Shaping a minibinder against a DUF1684 domain-containing protein

The starting design was a 75-residue minibinder that laid two helices and a long C-terminal loop against its target, a DUF1684 domain-containing protein from Ignavibacteria. Every structure and binding outcome described here came from computation, not from experiment.

Target sequence: MKIRMCLLFFSLIVISCGKNYTSEEKEYISKIEKHRQKNDDFMKNNPDSPFNFKGKVHFEPLKYYEPDPNFVFKSELYGYNKKDTIVIFGTKGEERKVVRYGYVKLNYKDDELRVNVYEGTSKSGEKYFSIWFTDKTTGEETYGVGRYIDFELNPDKDFIYTIDFNLAYNPYCAYSPDYSCAIPTKEDYIALAIEAGEKNFH

Starting binder sequence: NEEAEDHRRMRTAIRLLAEQRTKEGHRLVRETKAAADSDDAEERRAHLDEMERRLRDEGANLDDDGDDDGDKSAR

Computed backbone of the complex, before any changes:
């Protein structure tokens, strides 16, 4: 008669070095993760993605920081007394005229920082708005040209925008040489290590 | 004039540096953009001289004006 060895449970208490999140924050993190999965599916399979347009580029899942609700900010859109039209460069060396349309304010650990919102014009003549930035992670853990956050202008002048760096993404030039991307100006540098959003793909 | 020539040199340098698709190339793109934003023309031209020297040493053709495919990123 053989004695059944009770496997001594080795109680590996998985000590999470992660943050404690509220239920609301957990729901937010789940939304970001679902968005990232949908974006991976688009990048892999959609013919209009930078991995498939004009021929295949090798696809791998995009790389991200873990979602961090501390990099979600609220701000009104502030106007300049004069909106500057400036010339920027694309990564293929072309010049573009864009408008410094306004700015948002970030409040982070007692610092208040400005982030410009740009108005560009597409080839079809349609206006679009975007945030283009570099930060202390640029060229280290994040794409060396910079990262973008989409901005959709709201007609309500008192509208409170959500500026979410967990949604920061690499421009398409990060994946394919067929694309040219706006290069952020020195005024678009954010003096923080924004450890949120997309990381270097390569 | 000198300003137009500086802009042409900036466009070529940025394109060739970005085409390397390396961390160093991207760092130099950012530095070249910062130099382009400078009010100090001597500093700007010194930066361009150095970028062109590096690119020539790496075998780049500084007279190649590239293809015009840049509008794909307008979103």
């Amino acid at each position: 008669m053989k004695i059944r060895m009770c496997l001594l449970f080795f109680s590996l208490i998985v000590i999470s070095c992660g943050k404690n999140y509220t239920s609301e924050e957990k729901e937010y993190i789940s939304k970001i993760e679902k968005h990232r999965q949908k974006n991976d599916d688009f990048m892999k399979n959609n013919p209009d993605s930078p991995f498939n347009f004009k021929g295949k580029v090798h696809f791998e899942p995009l790389k991200y920081y873990e979602p961090d609700p501390n990099f979600v900010f609220k701000s009104e859109l502030y106007g300049y007394n004069k909106k500057d039209t400036i010339v920027i460069f694309g990564t293929k060396g072309e010049e573009r005229k864009v408008v410094r349309y306004g700015y948002v304010k970030l409040n982070y650990k007692d610092d208040e920082l400005r982030v410009n919102v740009y108005e560009g014009t597409s080839k079809s003549g349609e206006k679009y708005f975007s945030i283009w930035f570099t930060d202390k992670t640029t060229g280290e853990e994040t794409y060396g040209v910079g990262r973008y956050i989409d901005f959709e202008l709201n007609p309500d002048k008192d509208f409170i925008y959500t500026i979410d760096f967990n949604l920061a993404y690499n421009p398409y030039c990060a994946y394919s040489p067929d694309y040219s991307c706006a290069i952020p100006t020195k005024e678009d540098y954010i003096a923080l290590a924004i450890e949120a959003g997309e990381k270097n793909f390569h | 004039n000198e300003e137009a020539e500086d802009h042409r040199r900036m466009r070529t340098a940025i394109r060739l540096l970005a085409e390397q698709r390396t961390k160093e190339g991207h760092r130099l793109v950012r530095e070249t953009k910062a130099a382009a934003d400078s009010d100090d023309a001597e500093e700007r031209r010194a930066h361009l001289d150095e970028m062109e020297r590096r690119l020539r040493d790496e075998g780049a053709n500084l007279d190649d004006d590239g293809d015009d495919d840049g509008d794909k990123s307008a979103r």

On the binder's first helix, Met10, Arg11 and Ile14 gathered around target Phe89. On the second, His26 and Arg30 lay near target Gly144, and Val29 rested on target Ile183. The loop reached target Lys92, Arg96 and Ser180. Throughout, residues not labelled as the target's belong to the binder.

The first mutant carried Asp37→Leu, on the second helix, where the aspartate lay against target Lys186 and near the like charge of target Glu187. The starting design was predicted to be much the better binder and remained the working design. The mutant could not be placed reliably, so no contacts explained the loss.

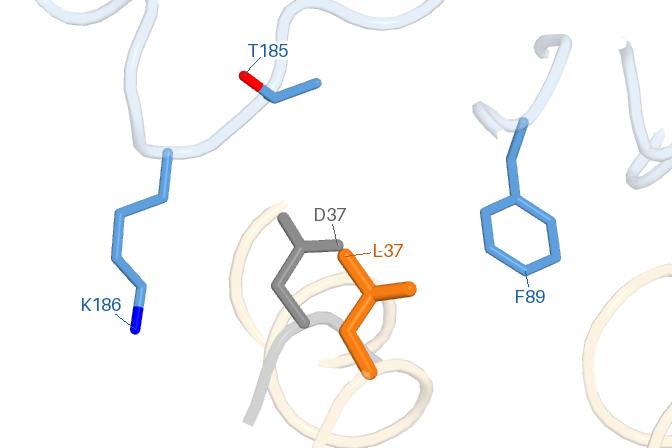
Asp37→Leu beside target Phe89, Thr185 and Lys186, with the old side chain in gray, the new one in orange and target residues in blue. Dashes in these pictures mark polar contacts in a single prediction; the text follows the consensus of the predictions, so the two can differ.

Ala74→Gly removed the methyl group from a loop residue with no lasting target contact. So edited, the binder was expected to bind about as strongly, and alanine was retained. Gly74 formed a main-chain hydrogen bond with target Ser180, while Asp71 lost its salt bridge to target Lys123, changes that may have cancelled out.

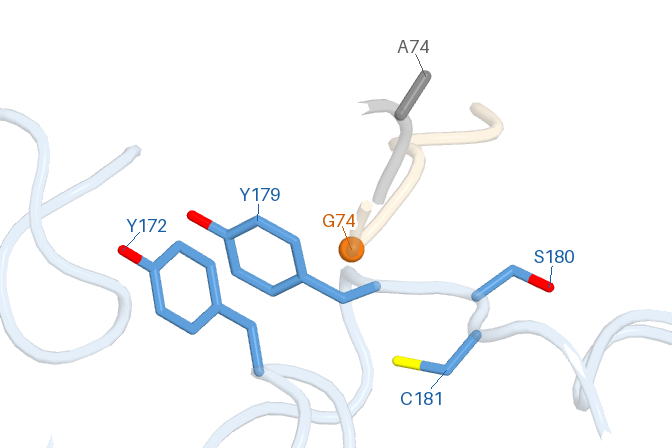
Ala74→Gly near target Tyr172, Tyr179 and Ser180, with the old binder laid onto the new pose.

Lys23→Met + Arg30→Ala altered the second helix. Lys23 had only grazed target Gly139 and Glu140, whereas Arg30 lay on target Thr138 and hydrogen-bonded to the backbone of target Gly144. Modelling indicated a weaker interface, and the pair was dropped. No dependable pose emerged. Alanine cannot supply arginine's hydrogen bond, but either mutation could have contributed.

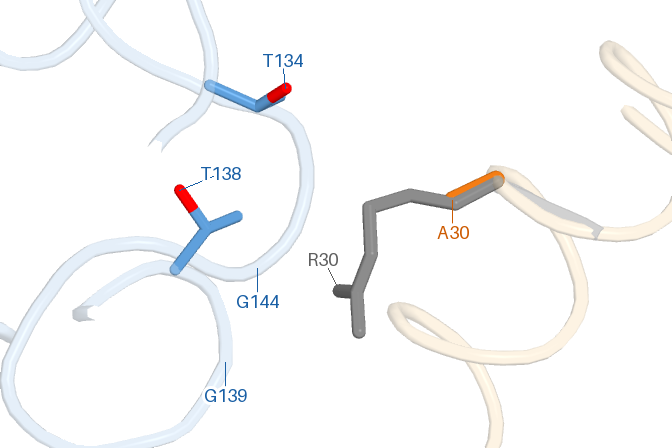
Arg30→Ala near target Thr138 and Gly144, with the mutant laid onto the earlier pose.

Ala74→Pro returned to the loop alanine that had no steady partner. Following this mutation, the target was predicted to be bound better, and the mutant became the working design. Pro74 nestled against target Tyr172 and Tyr179, while Asp71 gained a salt bridge to target Lys54 and a main-chain hydrogen bond to target Asp178. Proline pairs well with aromatic rings and restricts the backbone, which may explain why it helped where glycine had not.

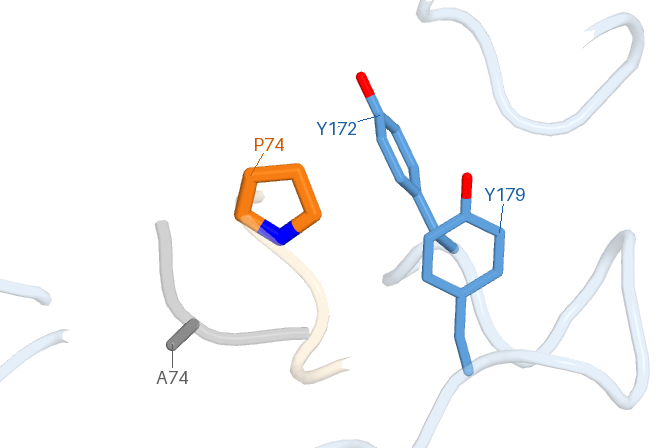
Ala74→Pro beside target Tyr172 and Tyr179, with the old binder laid onto the new pose.

Arg30→Gly, made alone, removed the side chain that reached target Thr138 and Gly144. The calculation suggested far poorer binding, so arginine stayed. Gly30 scarcely met target Gly144, and on the other helix Ile14 and Ala18 lost contact with target Phe89 and Thr91, respectively. Arginine probably served as an anchor, consistent with the earlier alanine-containing mutant, and glycine may also have loosened the helix.

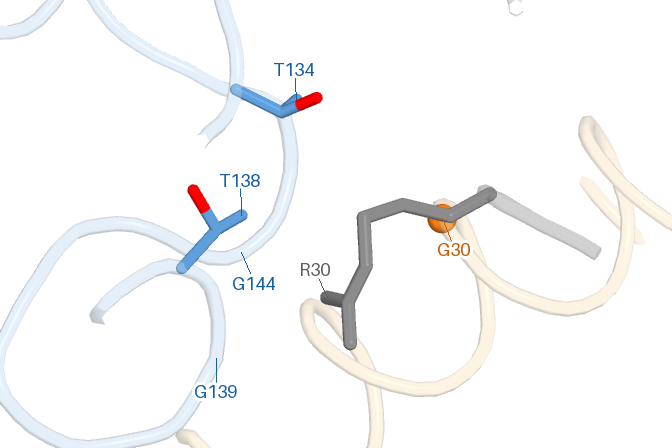
Arg30→Gly with target Thr134, Thr138, Gly139 and Gly144.

Asp68→Leu replaced a loop residue that only brushed target Lys92. The working design was computed to outperform this mutant by a wide margin and was kept. The mutant's position on the target was uncertain, and so marginal an original contact did not explain so large an effect.

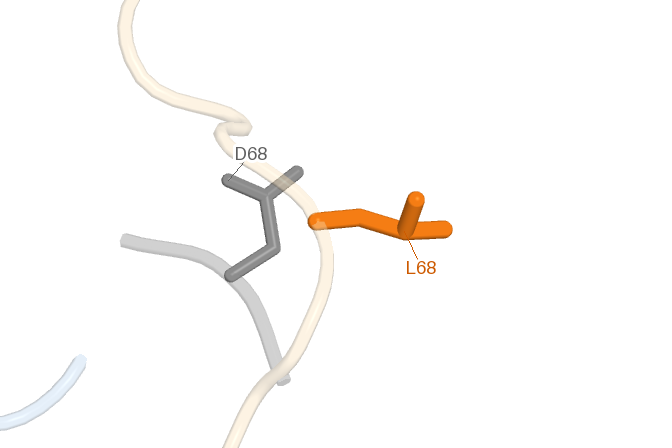
Asp68→Leu laid onto the earlier pose, with no target residue close enough to be drawn.

Met10→Ala shortened a first-helix side chain that leaned on target Phe89. With this change, the binder was predicted to bind far more strongly, and Ala10 was carried forward. Alanine itself hardly reached the ring, but His7 now lay against it, giving up a hydrogen bond to target Glu95. Arg11 gained a hydrogen bond to the backbone of target Gly93, and Ile14 met target Ile183. The smaller residue perhaps let the whole helix seat more comfortably.

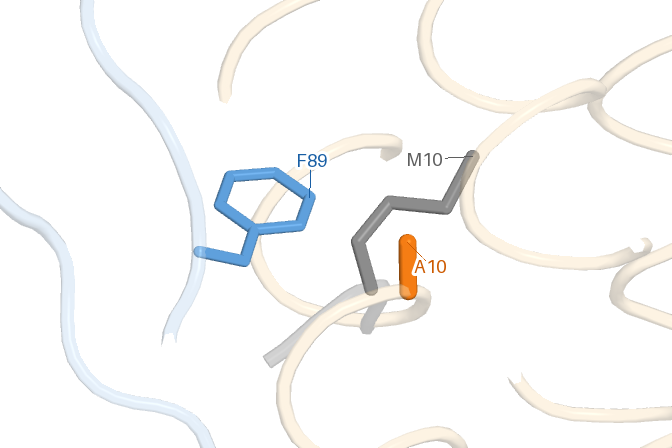
Met10→Ala beside target Phe89.

Gly70→Pro changed a loop residue in faint contact with target Lys92 and Asp178. The modelled interface strengthened, and Pro70 joined the working design. Its ring fitted against target Lys92, Glu94 and Ser180. Asp69 no longer sat by the like-charged target Glu94, although Asp71 lost its hydrogen bond to target Asp178. Added contact surface and a stiffer loop were both plausible causes.

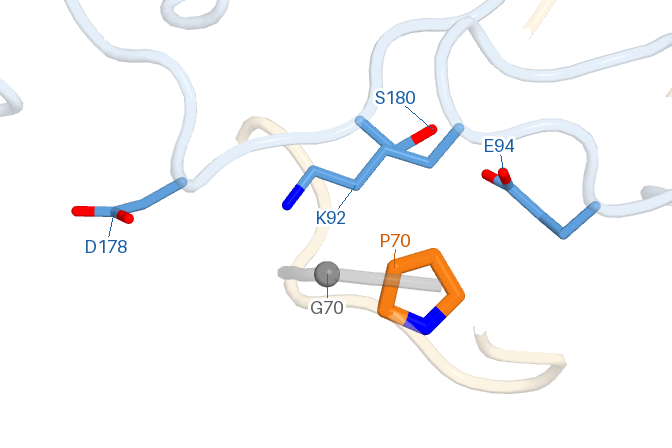
Gly70→Pro among target Lys92, Glu94, Asp178 and Ser180.

His26→Leu + Pro74→Arg altered separate patches: His26 covered target Tyr143, Gly144 and Val145, and Pro74 met target Tyr172 and Tyr179. After these mutations, the target was expected to be bound far worse, and neither was adopted. No trustworthy placement was found. Losing the proline probably cost something, given its earlier benefit, but the histidine's share could not be separated.

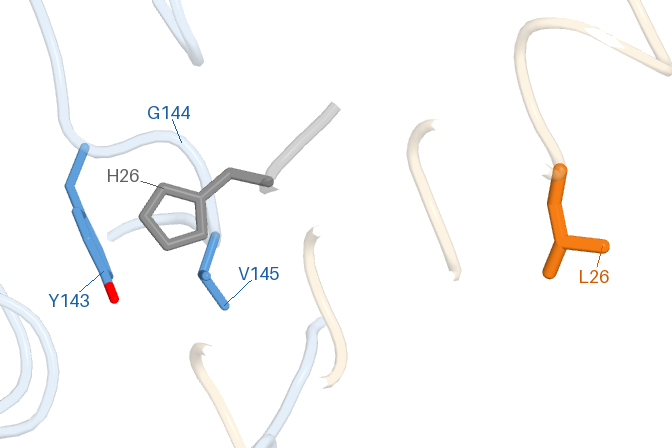
His26→Leu near target Tyr143, Gly144 and Val145, with the mutant laid onto the earlier pose.

Pro70→Lys exchanged the ring lying against target Lys92, Glu94 and Ser180 for a flexible, charged chain. The prediction pointed to poorer binding, and proline stayed. Lys70 made a backbone hydrogen bond to target Lys123 but lacked the ring's packing, and Ser73 and Pro74 both let go of target Tyr172. As with glycine here, greater freedom seemed to leave the loop less well arranged.

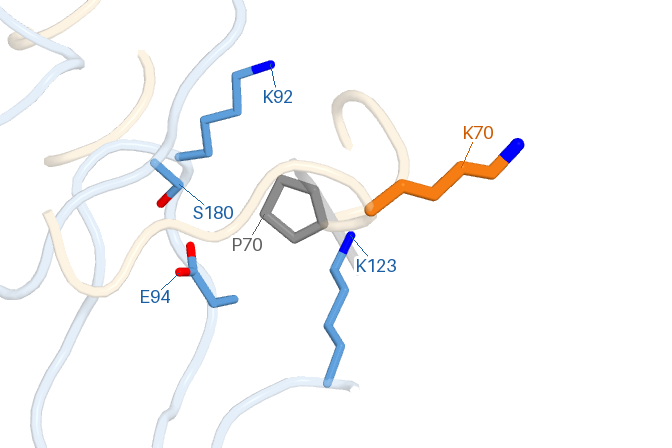
Pro70→Lys with target Lys92, Glu94, Lys123 and Ser180.

Arg11→Tyr replaced a first-helix residue that stretched across target Phe89, Gly93 and Glu95, hydrogen-bonding to the glycine's backbone and forming a salt bridge with the glutamate. The working design remained by far the better predicted binder. The mutant took a different pose, with Tyr11 against target Thr91, Val145 and Ile183. A neutral ring presumably could not reproduce the reach and charge that helped orient the helix.

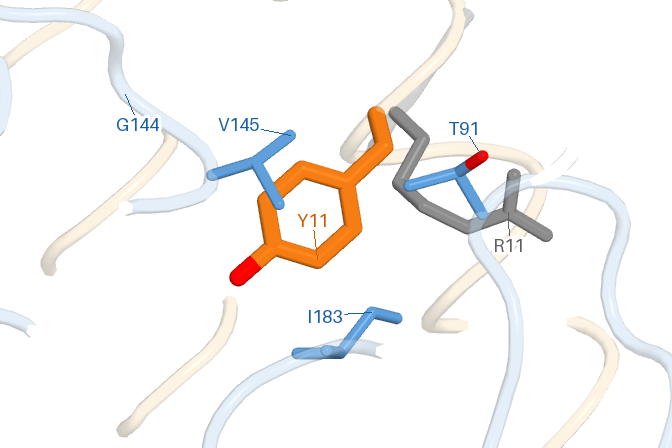
Arg11→Tyr near target Thr91, Val145 and Ile183, with the old binder laid onto the new pose.

Ser38→Gln + Arg75→Tyr changed lightly engaged loop residues, Ser38 near target Lys186 and Arg75 near target Tyr148, Asp150 and Tyr169. Edited this way, the binder was expected to bind less strongly, and the pair was set aside. Gln38 remained peripheral. Tyr75 settled on target Tyr169 and Tyr172, with a main-chain hydrogen bond to the latter, which Ser73 and Pro74 no longer held. The new ring may have displaced useful neighbours, although neither mutation was tested alone.

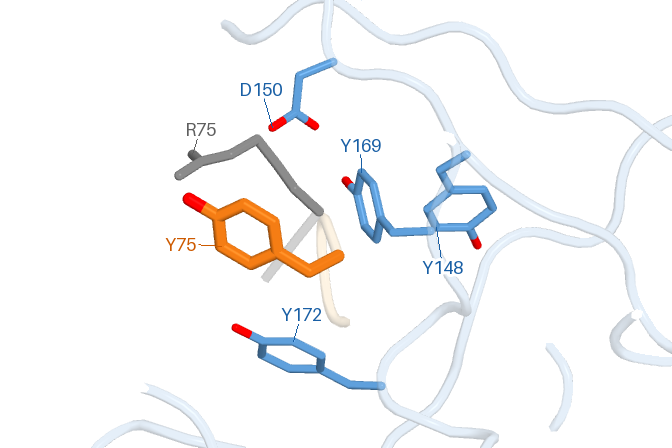
Arg75→Tyr with target Tyr148, Asp150, Tyr169 and Tyr172.

Arg15→Gly removed a first-helix side chain that ran alongside target Lys92. Modelling showed a greatly weakened interface, and arginine was retained. Gly15 just skimmed target Thr91. Glu19 gained a salt bridge to target Lys92, but His7 left target Phe89 and Arg11 lost its hold on target Gly93. Lost packing and a less stable helix could both have contributed.

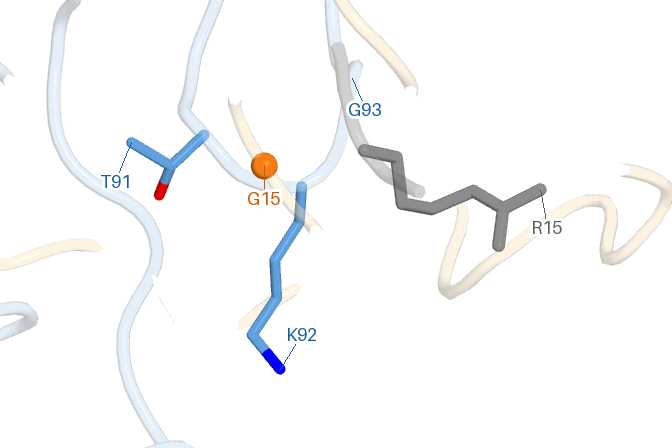
Arg15→Gly beside target Thr91, Lys92 and Gly93.

Lys33→Val + Lys72→Leu replaced a second-helix lysine resting on target Phe89 and Ile183 and a loop lysine lying against the like-charged target Arg96. Following the pair, the target was predicted to be bound better, and both entered the working design. Val33 kept the same partners, while Leu72 contacted target Arg96 and Lys123. Ala10 closed onto target Phe89, and His7 regained its hydrogen bond to target Glu95. Valine plausibly suited the nonpolar patch and leucine relieved repulsion, but the gain could not be assigned to either.

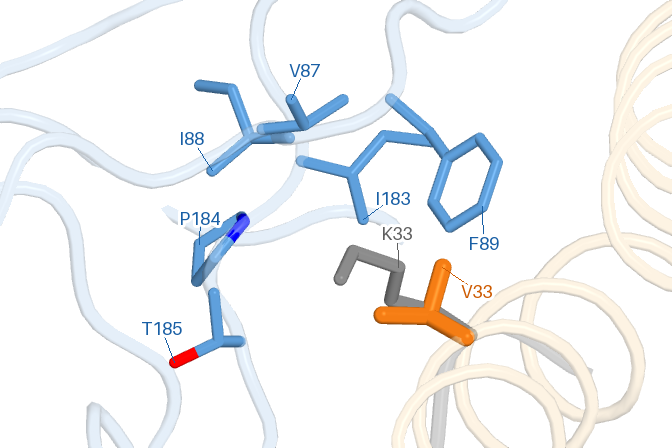
Lys33→Val near target Phe89, Ile183 and Thr185.

Arg15→Pro + Leu72→Asn changed the arginine alongside target Lys92 and the leucine against target Arg96 and Lys123. The calculation suggested poorer binding, and the working design stood. Pro15 touched target Lys92 and Gly93, and Asn72 hydrogen-bonded to target Arg96, but Ala18 and Arg21 lost their packing against target Thr91 and Pro177, respectively. Proline, like glycine, may have disturbed the first helix, though asparagine could also have been responsible.

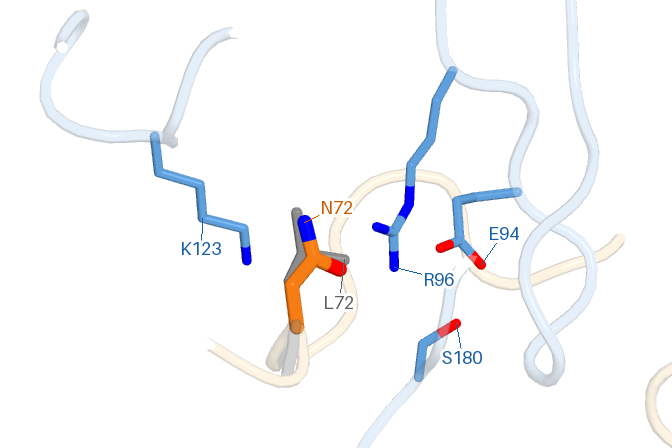
Leu72→Asn with target Glu94, Arg96, Lys123 and Ser180.

The best design of the series thus carried Met10→Ala + Lys33→Val + Gly70→Pro + Lys72→Leu + Ala74→Pro. It was predicted to bind far better than the starting design, and its interface was modelled with confidence.

Final binder sequence: NEEAEDHRRARTAIRLLAEQRTKEGHRLVRETVAAADSDDAEERRAHLDEMERRLRDEGANLDDDGDDDPDLSPR

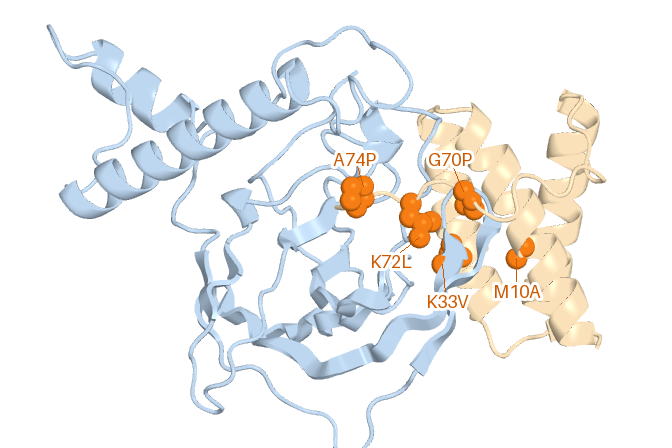
The final complex, with the target in pale blue, the binder in pale orange and side chains that differ from the start as orange spheres.

Overall, the predictions favored helices seated over target Phe89 and Ile183, with a small residue at binder position 10. They favored arginine at 11 to pair with target Glu95, at 15 to lie along target Lys92, and at 30 to reach the backbone of target Gly144. In the loop, they preferred proline at 70, against target Lys92, Glu94 and Ser180, and at 74, against target Tyr172. Nonpolar side chains at 33 and 72 were supported only as a pair. The changes to avoid were glycine in place of the helical arginines at 15 and 30, tyrosine at 11, a flexible residue at 70, and leucine in place of Asp37 or Asp68, even though those aspartates made little contact with the target.